Engineer: The target is a cytochrome b5 heme-binding domain-containing protein from unclassified Klosneuvirinae: MKMRSFTLDEVKVHNGEKDCWIVIRDFVYDVTEFLELHPGGKEVLLKCGGTDCTGEFEEIMHSDAAEKLMEKYLVGRYSRLVVKEVEED

The starting antibody Fv is: VH: QVQLVQSGAELKKPGASVKLSCKASGYTFTLNSMSWVKQATGQGLEWIGEIIPIISITYYNEKFKGRATLTADKSTSTAYMELRSLRSEDSAVYFCARFDHSIGLDIWGTGTTVTVSS VL: DIQMTQSPSSLSASVGDRVTITCKASDHIDEFLAWYQQKPGQAPRLLISGAYELQTGVPSRFSGSGTGKDYTLTISSLQPEDFATYYCQQSHDDVHTFGGGTKVEIK

Structure prediction before any mutation:
């Protein structure tokens, strides 16, 4: 099974209450359905929407329980490499 | 201080199996994947495979598929590589290294030497 | 699998020389390429990510270039601590192939 990777451009558009993705380290998470359940309030997660919030995660969501919940929301890998045009093909 | 601490040297006979460990500390284990790399004495680096601990997905170099098994224990932040049906050409140093899709292998263990002799 | 052909396999150089090492991929790897340095008895050290991005603590005399299938590591003025073996690795595909390595020796 191949895990899909997402670019910054693909992640950044998912930045609202009805469609919220965050990047933590190497992975992308769709946390839309977790927003109302987040112990620190949904505004904390919404500030991360469409962005890399690894640092914020380590400050706010570093418990074992939070890590297990993130397994449920994983959607793929994150690539900050911007694809350059291929001169062949 | 991010570290990967690898298990100690192994001496094995042909046909045996070995299971090597790689304990991660100083970062959240499930936020990256782990790769394993072989280097025989005086030889180059050979990629064995990768495990993504959060969902237990593995990828293998075809050369090792069927003989190598990568696993991880999230509760102990430890990655494992088991290599079966050992041959003399499996004598090598085996590294674990943290992988980041955008960066590469940014943190390396110190390696575990495996010696396979008849 | 994508094969990485690294050249030369070894070279001899003097302190101050400009050193160029190349890696050619058998298919396009879209700059998913890293360069590593390894000294005897040590684990490799990541030098460059994404073909171009110098890692923290790596001297500015190291640089990467290339696109598509052809990539180059350059050391602009070789220093004594740069005598080592260098490897490229692609991570575009699920199998992350290393080049064969380039040993840089003192002349």
């Amino acid at each position: 099974m191949k895990m899909r990777s997402f670019t910054l451009d693909e992640v950044k558009v998912h930045n609202g209450e009805k469609d919220c993705w965050i990047v933590i380290r190497d992975f992308v998470y769709d946390v839309t359905e977790f927003l109302e359940l987040h112990p620190g309030g949904k505004e904390v997660l919404l500030k991360c929407g469409g962005t890399d919030c690894t640092g914020e995660f380590e400050e706010i969501m570093h418990s074992d329980a939070a890590e297990k919940l993130m397994e449920k929301y994983l959607v793929g890998r994150y690539s900050r490499l911007v694809v350059k045009e291929v001169e062949e093909d | 201080q991010v570290q990967l601490v690898q298990s100690g040297a192994e001496l094995k006979k042909p046909g045996a199996s070995v299971k090597l460990s790689c304990k991660a500390s100083g970062y959240t284990f499930t936020l990256n994947s782990m790769s394993w790399v072989k280097q025989a004495t005086g030889q180059g680096l050979e990629w064995i495979g990768e495990i993504i601990p959060i969902i237990s997905i593995t990828y293998y170099n075809e050369k090792f598929k069927g003989r190598a098994t990568l696993t991880a224990d999230k509760s102990t932040s430890t990655a494992y590589m088991e290599l079966r049906s050992l041959r003399s050409e499996d004598s090598a140093v085996y590294f674990c290294a943290r992988f980041d899709h955008s960066i590469g292998l940014d943190i390396w263990g110190t390696g575990t030497t495996v010696t396979v002799s008849s | 699998d994508i094969q990485m052909t690294q050249s030369p396999s070894s070279l001899s150089a003097s302190v101050g020389d400009r050193v160029t090492i190349t890696c050619k991929a058998s298919d396009h790897i879209d700059e998913f390429l890293a360069w590593y340095q390894q000294k005897p008895g040590q684990a490799p050290r990541l030098l460059i990510s994404g073909a171009y991005e110098l890692q923290t603590g790596v001297p500015s005399r190291f640089s990467g270039s290339g696109t598509g299938k052809d990539y180059t590591l350059t050391i602009s003025s070789l220093q004594p601590e740069d005598f080592a073996t260098y490897y490229c690795q692609q991570s575009h595909d699920d199998v992350h192939t290393f080049g064969g390595g380039t040993k840089v020796e003192i002349k």

Where do they meet?

Analyst: Heavy L31 lies against target I24, R25 and F57, while heavy I52, I54 and I55 cover target M3, F27, M70, E71 and L74. Heavy E50 forms a salt bridge with target R77. Heavy H101, heavy S102 and light F32 follow the target from R77 to L81. Numbering is sequential along each chain, not by an antibody scheme. All structures and binding effects here come from prediction, not laboratory measurement.

Engineer: Up, down or flat: binding after heavy S to Y at position 33, I to M at 54 and D to L at 100?

Analyst: Far down, by prediction. Heavy S33 grazes target D26 and R77, heavy I54 rests against M70 and E71, and heavy D100 sits near the like-charged D26. Removing that repulsion sounds helpful, but the variant has no reliable pose, so the cause stays open.

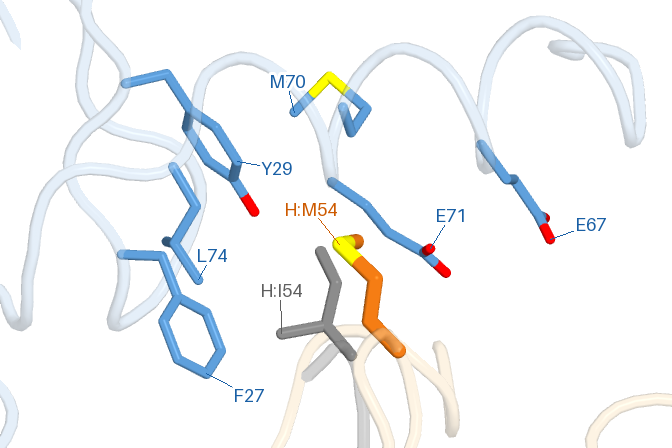
Heavy I to M at position 54 near target M70 and E71, with the old side chain gray, the new one orange and target residues blue. Each close-up shows one of several predicted models, with close polar atoms joined by dashes; the text goes by what most predictions agree on, which may be fewer bonds.

Engineer: Tell me what heavy S to E at position 33, D to R at 100 and S to W at 102 do to affinity.

Analyst: They lower predicted affinity sharply. Heavy S102 hydrogen-bonds to the backbone of target Y78 and R80, where tryptophan may be too bulky, and heavy E33 could repel target D26. With the pose uncertain, both are guesses.

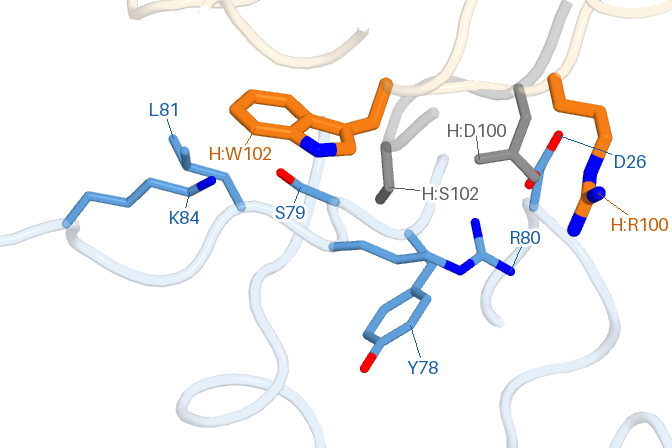
Heavy S to W at position 102 and D to R at 100, near target D26, Y78 and R80.

Engineer: Is a variant with heavy N to L at position 32, heavy D to G at 100 and light Y to F at 52 predicted to bind more strongly?

Analyst: No, it appears to bind more weakly. In the reference, our best design so far, heavy N32 touches target R25 and light Y52 touches K84. Both lose polar groups, and glycine may loosen heavy CDR3, but no dependable pose emerges.

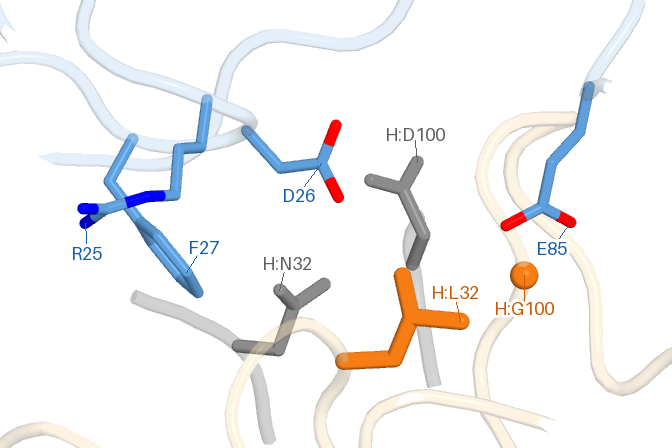
Heavy N to L at position 32 and D to G at 100, near target R25 and D26.

Engineer: Can I order heavy F to Y at position 99, H to D at 101 and S to L at 102 without losing binding?

Analyst: No, a steep drop is predicted, with the pose unresolved. Heavy F99 is marginal, but heavy H101 contacts target R77 and S79 and bonds through its backbone to D26. Aspartate there might repel D26, and leucine lacks the hydroxyl of heavy S102.

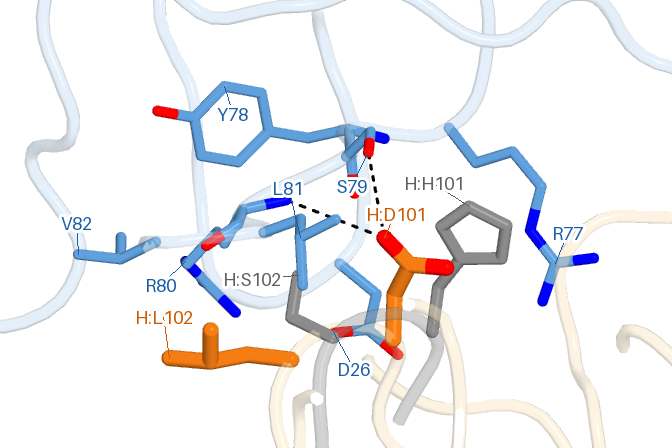
Heavy H to D at position 101 and S to L at 102, near target D26, R77 and S79.

Engineer: I'm thinking about heavy S to R at position 102, light Y to H at 52 and light E to D at 53. Worth it?

Analyst: Not for binding; little change is expected. Heavy R102 trades the backbone hydrogen bonds for a salt bridge with target D52, still lying along Y78 and R80. Light H52 loses target K84, and light D53 just brushes R80. Gains and losses may cancel, and the reference stays.

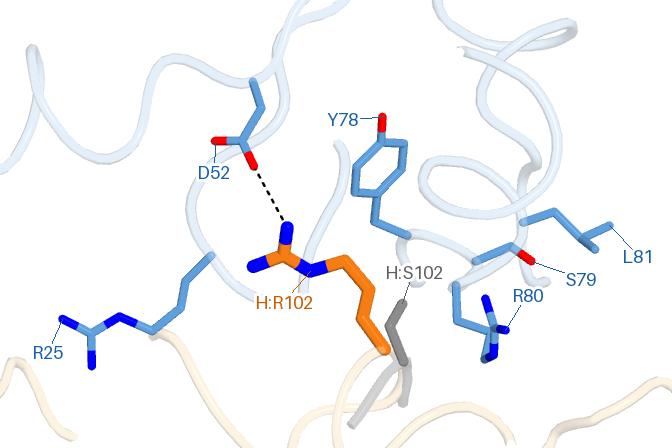
Heavy S to R at position 102 near target D52, Y78 and R80.

Engineer: How is binding affected by heavy E to P at position 50, I to Y at 54 and D to Y at 100?

Analyst: Very negatively, in the prediction. Proline cannot keep the salt bridge to target R77 and may distort its strand, while heavy Y54 could crowd target M70. No trustworthy pose confirms either idea.

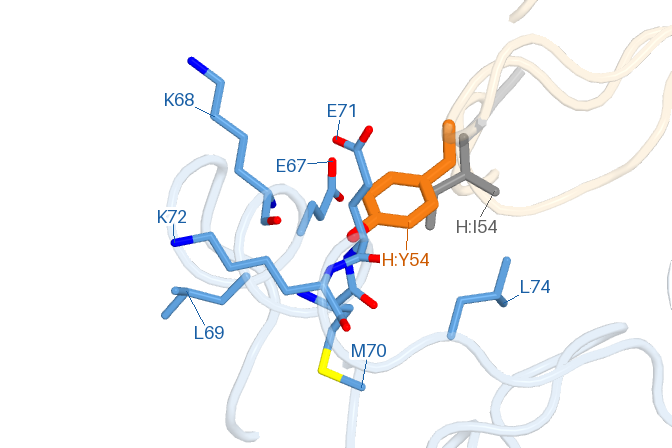
Heavy I to Y at position 54, laid onto the reference pose near target M70 and E71.

Engineer: Up, down or flat: heavy L to F at position 31, heavy E to A at 50 and light F to V at 32?

Analyst: Predicted down. The mutations enlarge the side chain against target I24 and F57, remove the charge facing R77 and shrink the contact with L81. The pose is uncertain, and any could be responsible.

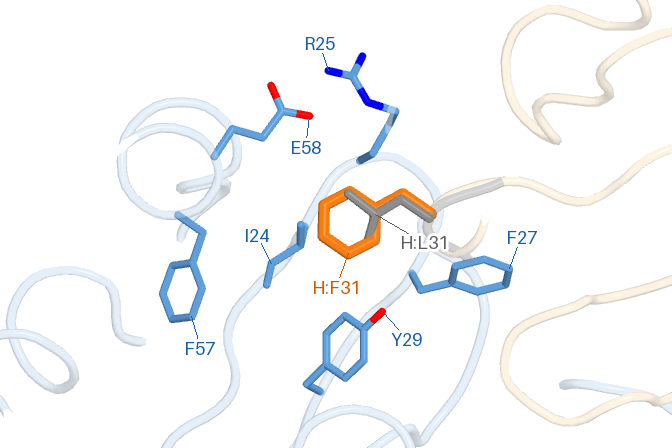
Heavy L to F at position 31 near target I24, R25 and F57.

Engineer: Tell me what heavy N to R at position 32, heavy I to R at 54 and light G to M at 50 do to affinity.

Analyst: They lower it greatly, in the model. Heavy R32 would face the positive target R25, heavy R54 brings charge beside M70, and light M50 adds bulk near L81. These are only suspects, as the variant finds no clear placement.

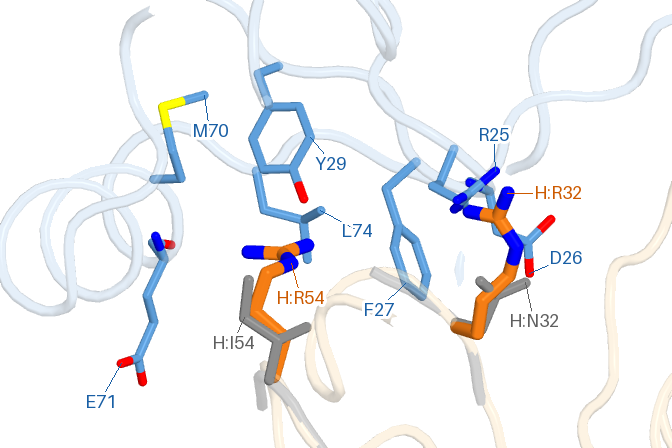
Heavy I to R at position 54 and N to R at 32, laid onto the reference pose near target R25, M70 and E71.

Engineer: Is a variant with heavy L to T at position 31, heavy S to Q at 102 and light D to N at 94 predicted to bind more strongly?

Analyst: No, it appears weaker. Threonine offers target I24 and F57 less hydrophobic surface, glutamine may not reproduce the serine's backbone bonds, and light 94 loses its charge beside target K2. The doubtful pose cannot separate these.

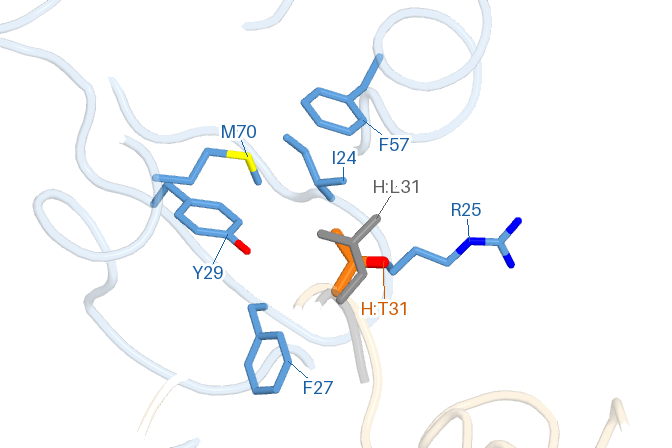
Heavy L to T at position 31 near target I24, R25 and F57.

Engineer: Can I order heavy S to Y at position 33, heavy Y to G at 59 and light F to I at 32 without losing binding?

Analyst: No, predicted binding drops heavily, and the pose is unreliable. Glycine removes the heavy Y59 side chain that hydrogen-bonds to the backbone of target M1 and M3. The ring against target L81 also goes, and heavy Y33 may not fit.

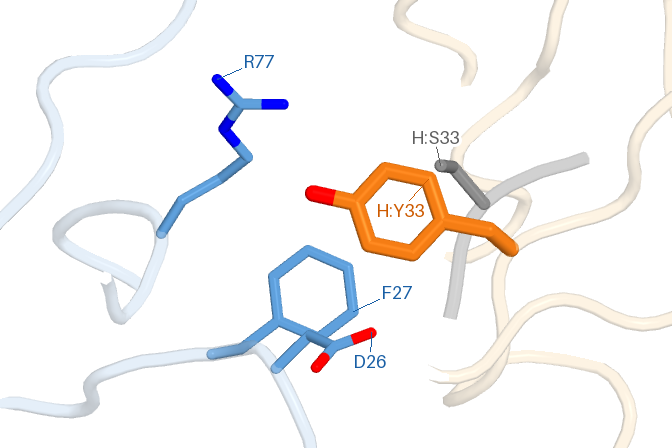
Heavy S to Y at position 33 near target D26, F27 and R77.

Engineer: I'm thinking about light F to Y at position 32. Worth it?

Analyst: Probably, yes; a gain is predicted. The ring keeps its contact with target L81 and the variant adds a hydrogen bond to S79, presumably through the new hydroxyl. As the only mutation, it earns the credit, and this becomes the reference.

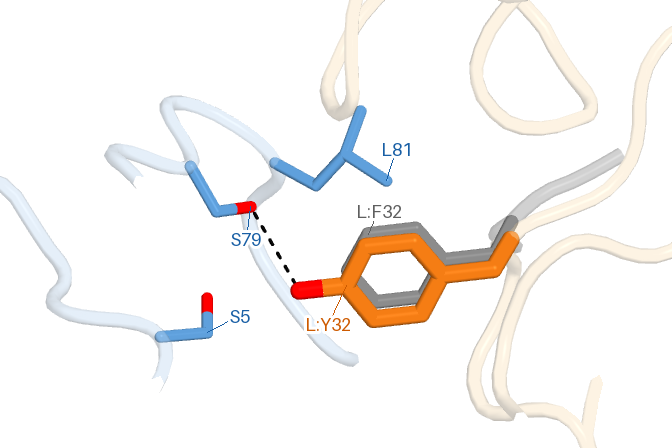
Light F to Y at position 32 near target S79 and L81.

Engineer: How is binding affected by heavy L to V at position 31, heavy S to N at 33 and light G to S at 50?

Analyst: Negatively, and by a wide predicted margin. Valine may fall short of target I24 and F57, while the other mutations enlarge small residues near target R77 and L81. Without a credible pose, that remains inference.

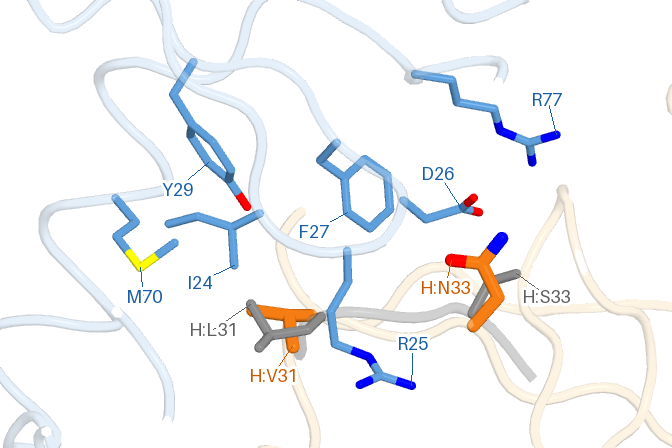
Heavy L to V at position 31 and S to N at 33, near target I24, D26 and R77.

Engineer: Up, down or flat: heavy I to D at position 55, Y to F at 59 and S to E at 102?

Analyst: Computed binding is far down, with no settled pose. Heavy I55 touches target M3, E71 and L74, a poor setting for a negative charge. Heavy 59 and 102 also lose hydroxyls that can bond to target backbone.

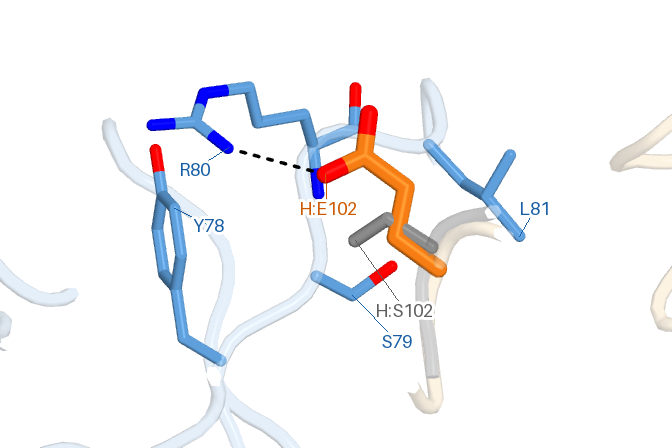
Heavy S to E at position 102 near target Y78, S79 and R80.

Engineer: Tell me what light D to N at position 94 alone does to affinity.

Analyst: It leaves predicted affinity about unchanged. Asparagine stays against target K2 and adds a hydrogen bond to the M1 backbone, while heavy I55 loses target M3. The negative charge seems dispensable, but the reference stays.

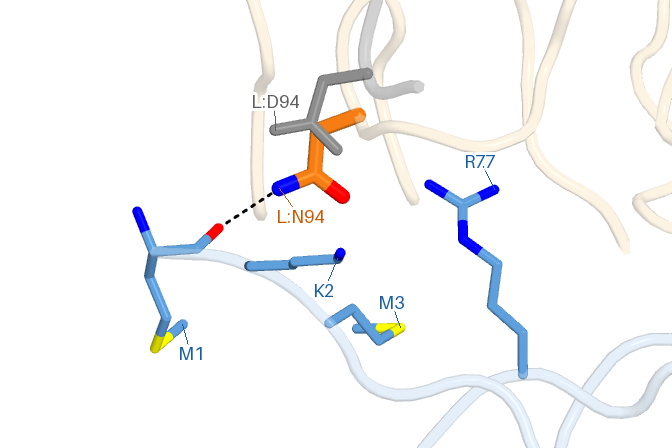
Light D to N at position 94 near target M1 and K2.

Engineer: Is heavy F to W at position 99 predicted to bind more strongly?

Analyst: No, it appears comparable. Phenylalanine rests against target R77 in the reference, whereas tryptophan only skims D26 and R77. Heavy H101 loses target S79, and heavy S102 its bond to Y78. The larger ring brings no evident benefit and is not kept.

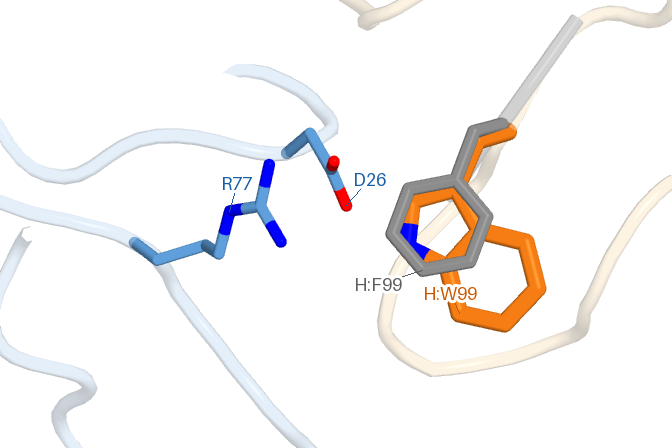
Heavy F to W at position 99 near target D26 and R77.

Engineer: Can I order heavy L to H at position 31, E to H at 50 and I to L at 55 without losing binding?

Analyst: No, a large loss is predicted. Heavy H31 keeps the leucine's contacts and adds a hydrogen bond to target E67. But heavy H50 reduces the R77 salt bridge to a hydrogen bond, and heavy L55 keeps only target L74. Contacts with target R25 and Y78 thin out too. The missing charge pair is a plausible cause, though not isolated.

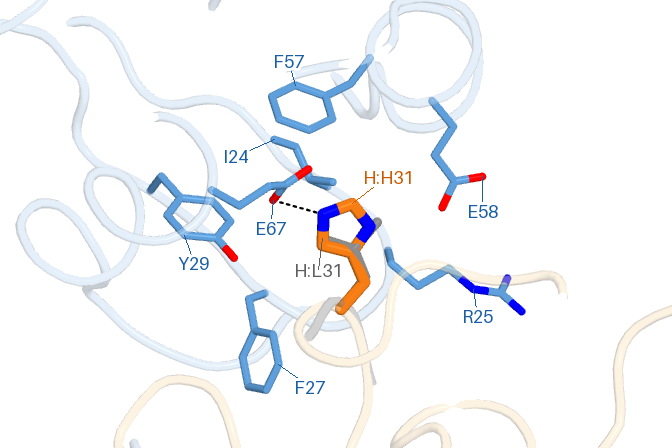
Heavy L to H at position 31 near target I24, F57 and E67.

Engineer: I'm thinking about heavy T to F at position 30, heavy N to S at 32 and light D to N at 94. Worth it?

Analyst: Probably, yes; binding is predicted to improve. Where threonine only grazes the target, heavy F30 lies against E67 and M70. Heavy S32 eases away from target R25, and light N94 from K2. The ring's added surface may outweigh lost bonds, including the salt bridge from heavy K74 to target E71, but no trial isolates it. All three mutations enter the reference.

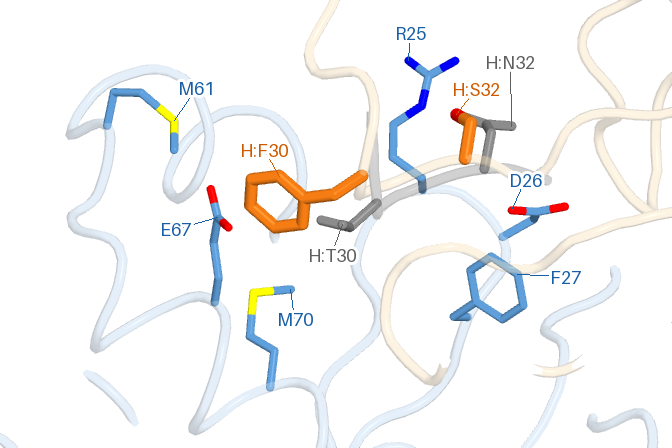
Heavy T to F at position 30 and N to S at 32, near target R25, E67 and M70.

Engineer: How is binding affected by heavy I to K at position 57, heavy I to L at 103 and light H to Y at 92?

Analyst: Positively, by prediction. Light 92, previously without steady contact, now makes a backbone hydrogen bond to target K2, and heavy T28 gains target E58. Heavy K57 and Y59 let go of target M1, and heavy 103 remains marginal at R80. These contacts don't clearly explain the gain, but all three mutations carry forward.

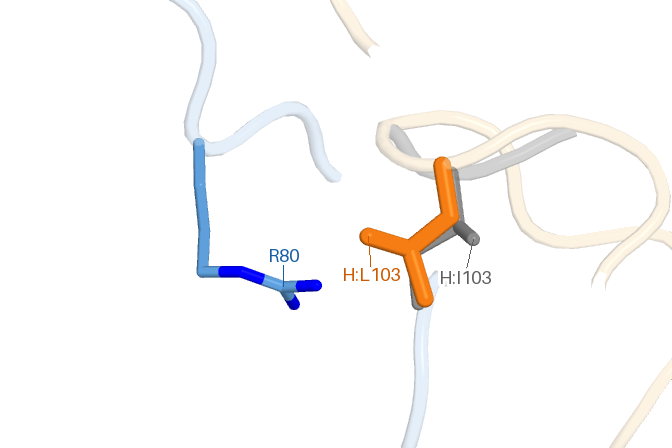
Heavy I to L at position 103 near target R80.

Engineer: Which design comes out best?

Analyst: That one, with a confident modelled interface and predicted binding far better than the start: VH: QVQLVQSGAELKKPGASVKLSCKASGYTFFLSSMSWVKQATGQGLEWIGEIIPIISKTYYNEKFKGRATLTADKSTSTAYMELRSLRSEDSAVYFCARFDHSLGLDIWGTGTTVTVSS VL: DIQMTQSPSSLSASVGDRVTITCKASDHIDEYLAWYQQKPGQAPRLLISGAYELQTGVPSRFSGSGTGKDYTLTISSLQPEDFATYYCQQSYDNVHTFGGGTKVEIK

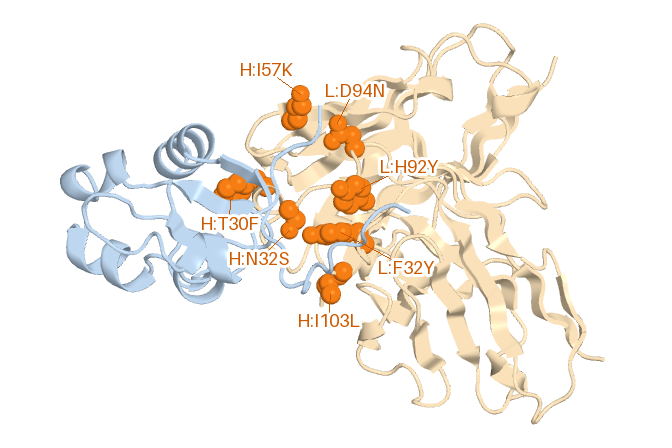
The whole final complex, with the target pale blue, the binder pale orange and side chains that differ from the start as orange spheres.

Engineer: So what does this target want from a binder?

Analyst: The predictions favor hydrophobic side chains across its nonpolar patches: heavy L31 against target I24 and F57, and heavy I52, I54 and I55 over M3, F27, M70 and L74, with heavy F30 beside E67.

They also favor well-placed polar partners: acidic heavy E50 for target R77, heavy H101 at D26 and S79, and heavy S102 at the R80 backbone. Heavy D100 looks awkward beside target D26, yet it forms a salt bridge with R80 in the final model. The clearest single lesson is light Y32, a ring for target L81 with a hydroxyl for S79.

Be wary of enlarging heavy S33, replacing heavy L31, E50 or D100, or putting charge at heavy 54 or 55. Every such variant has weaker predicted binding, though always alongside other mutations, so these cautions are inferences.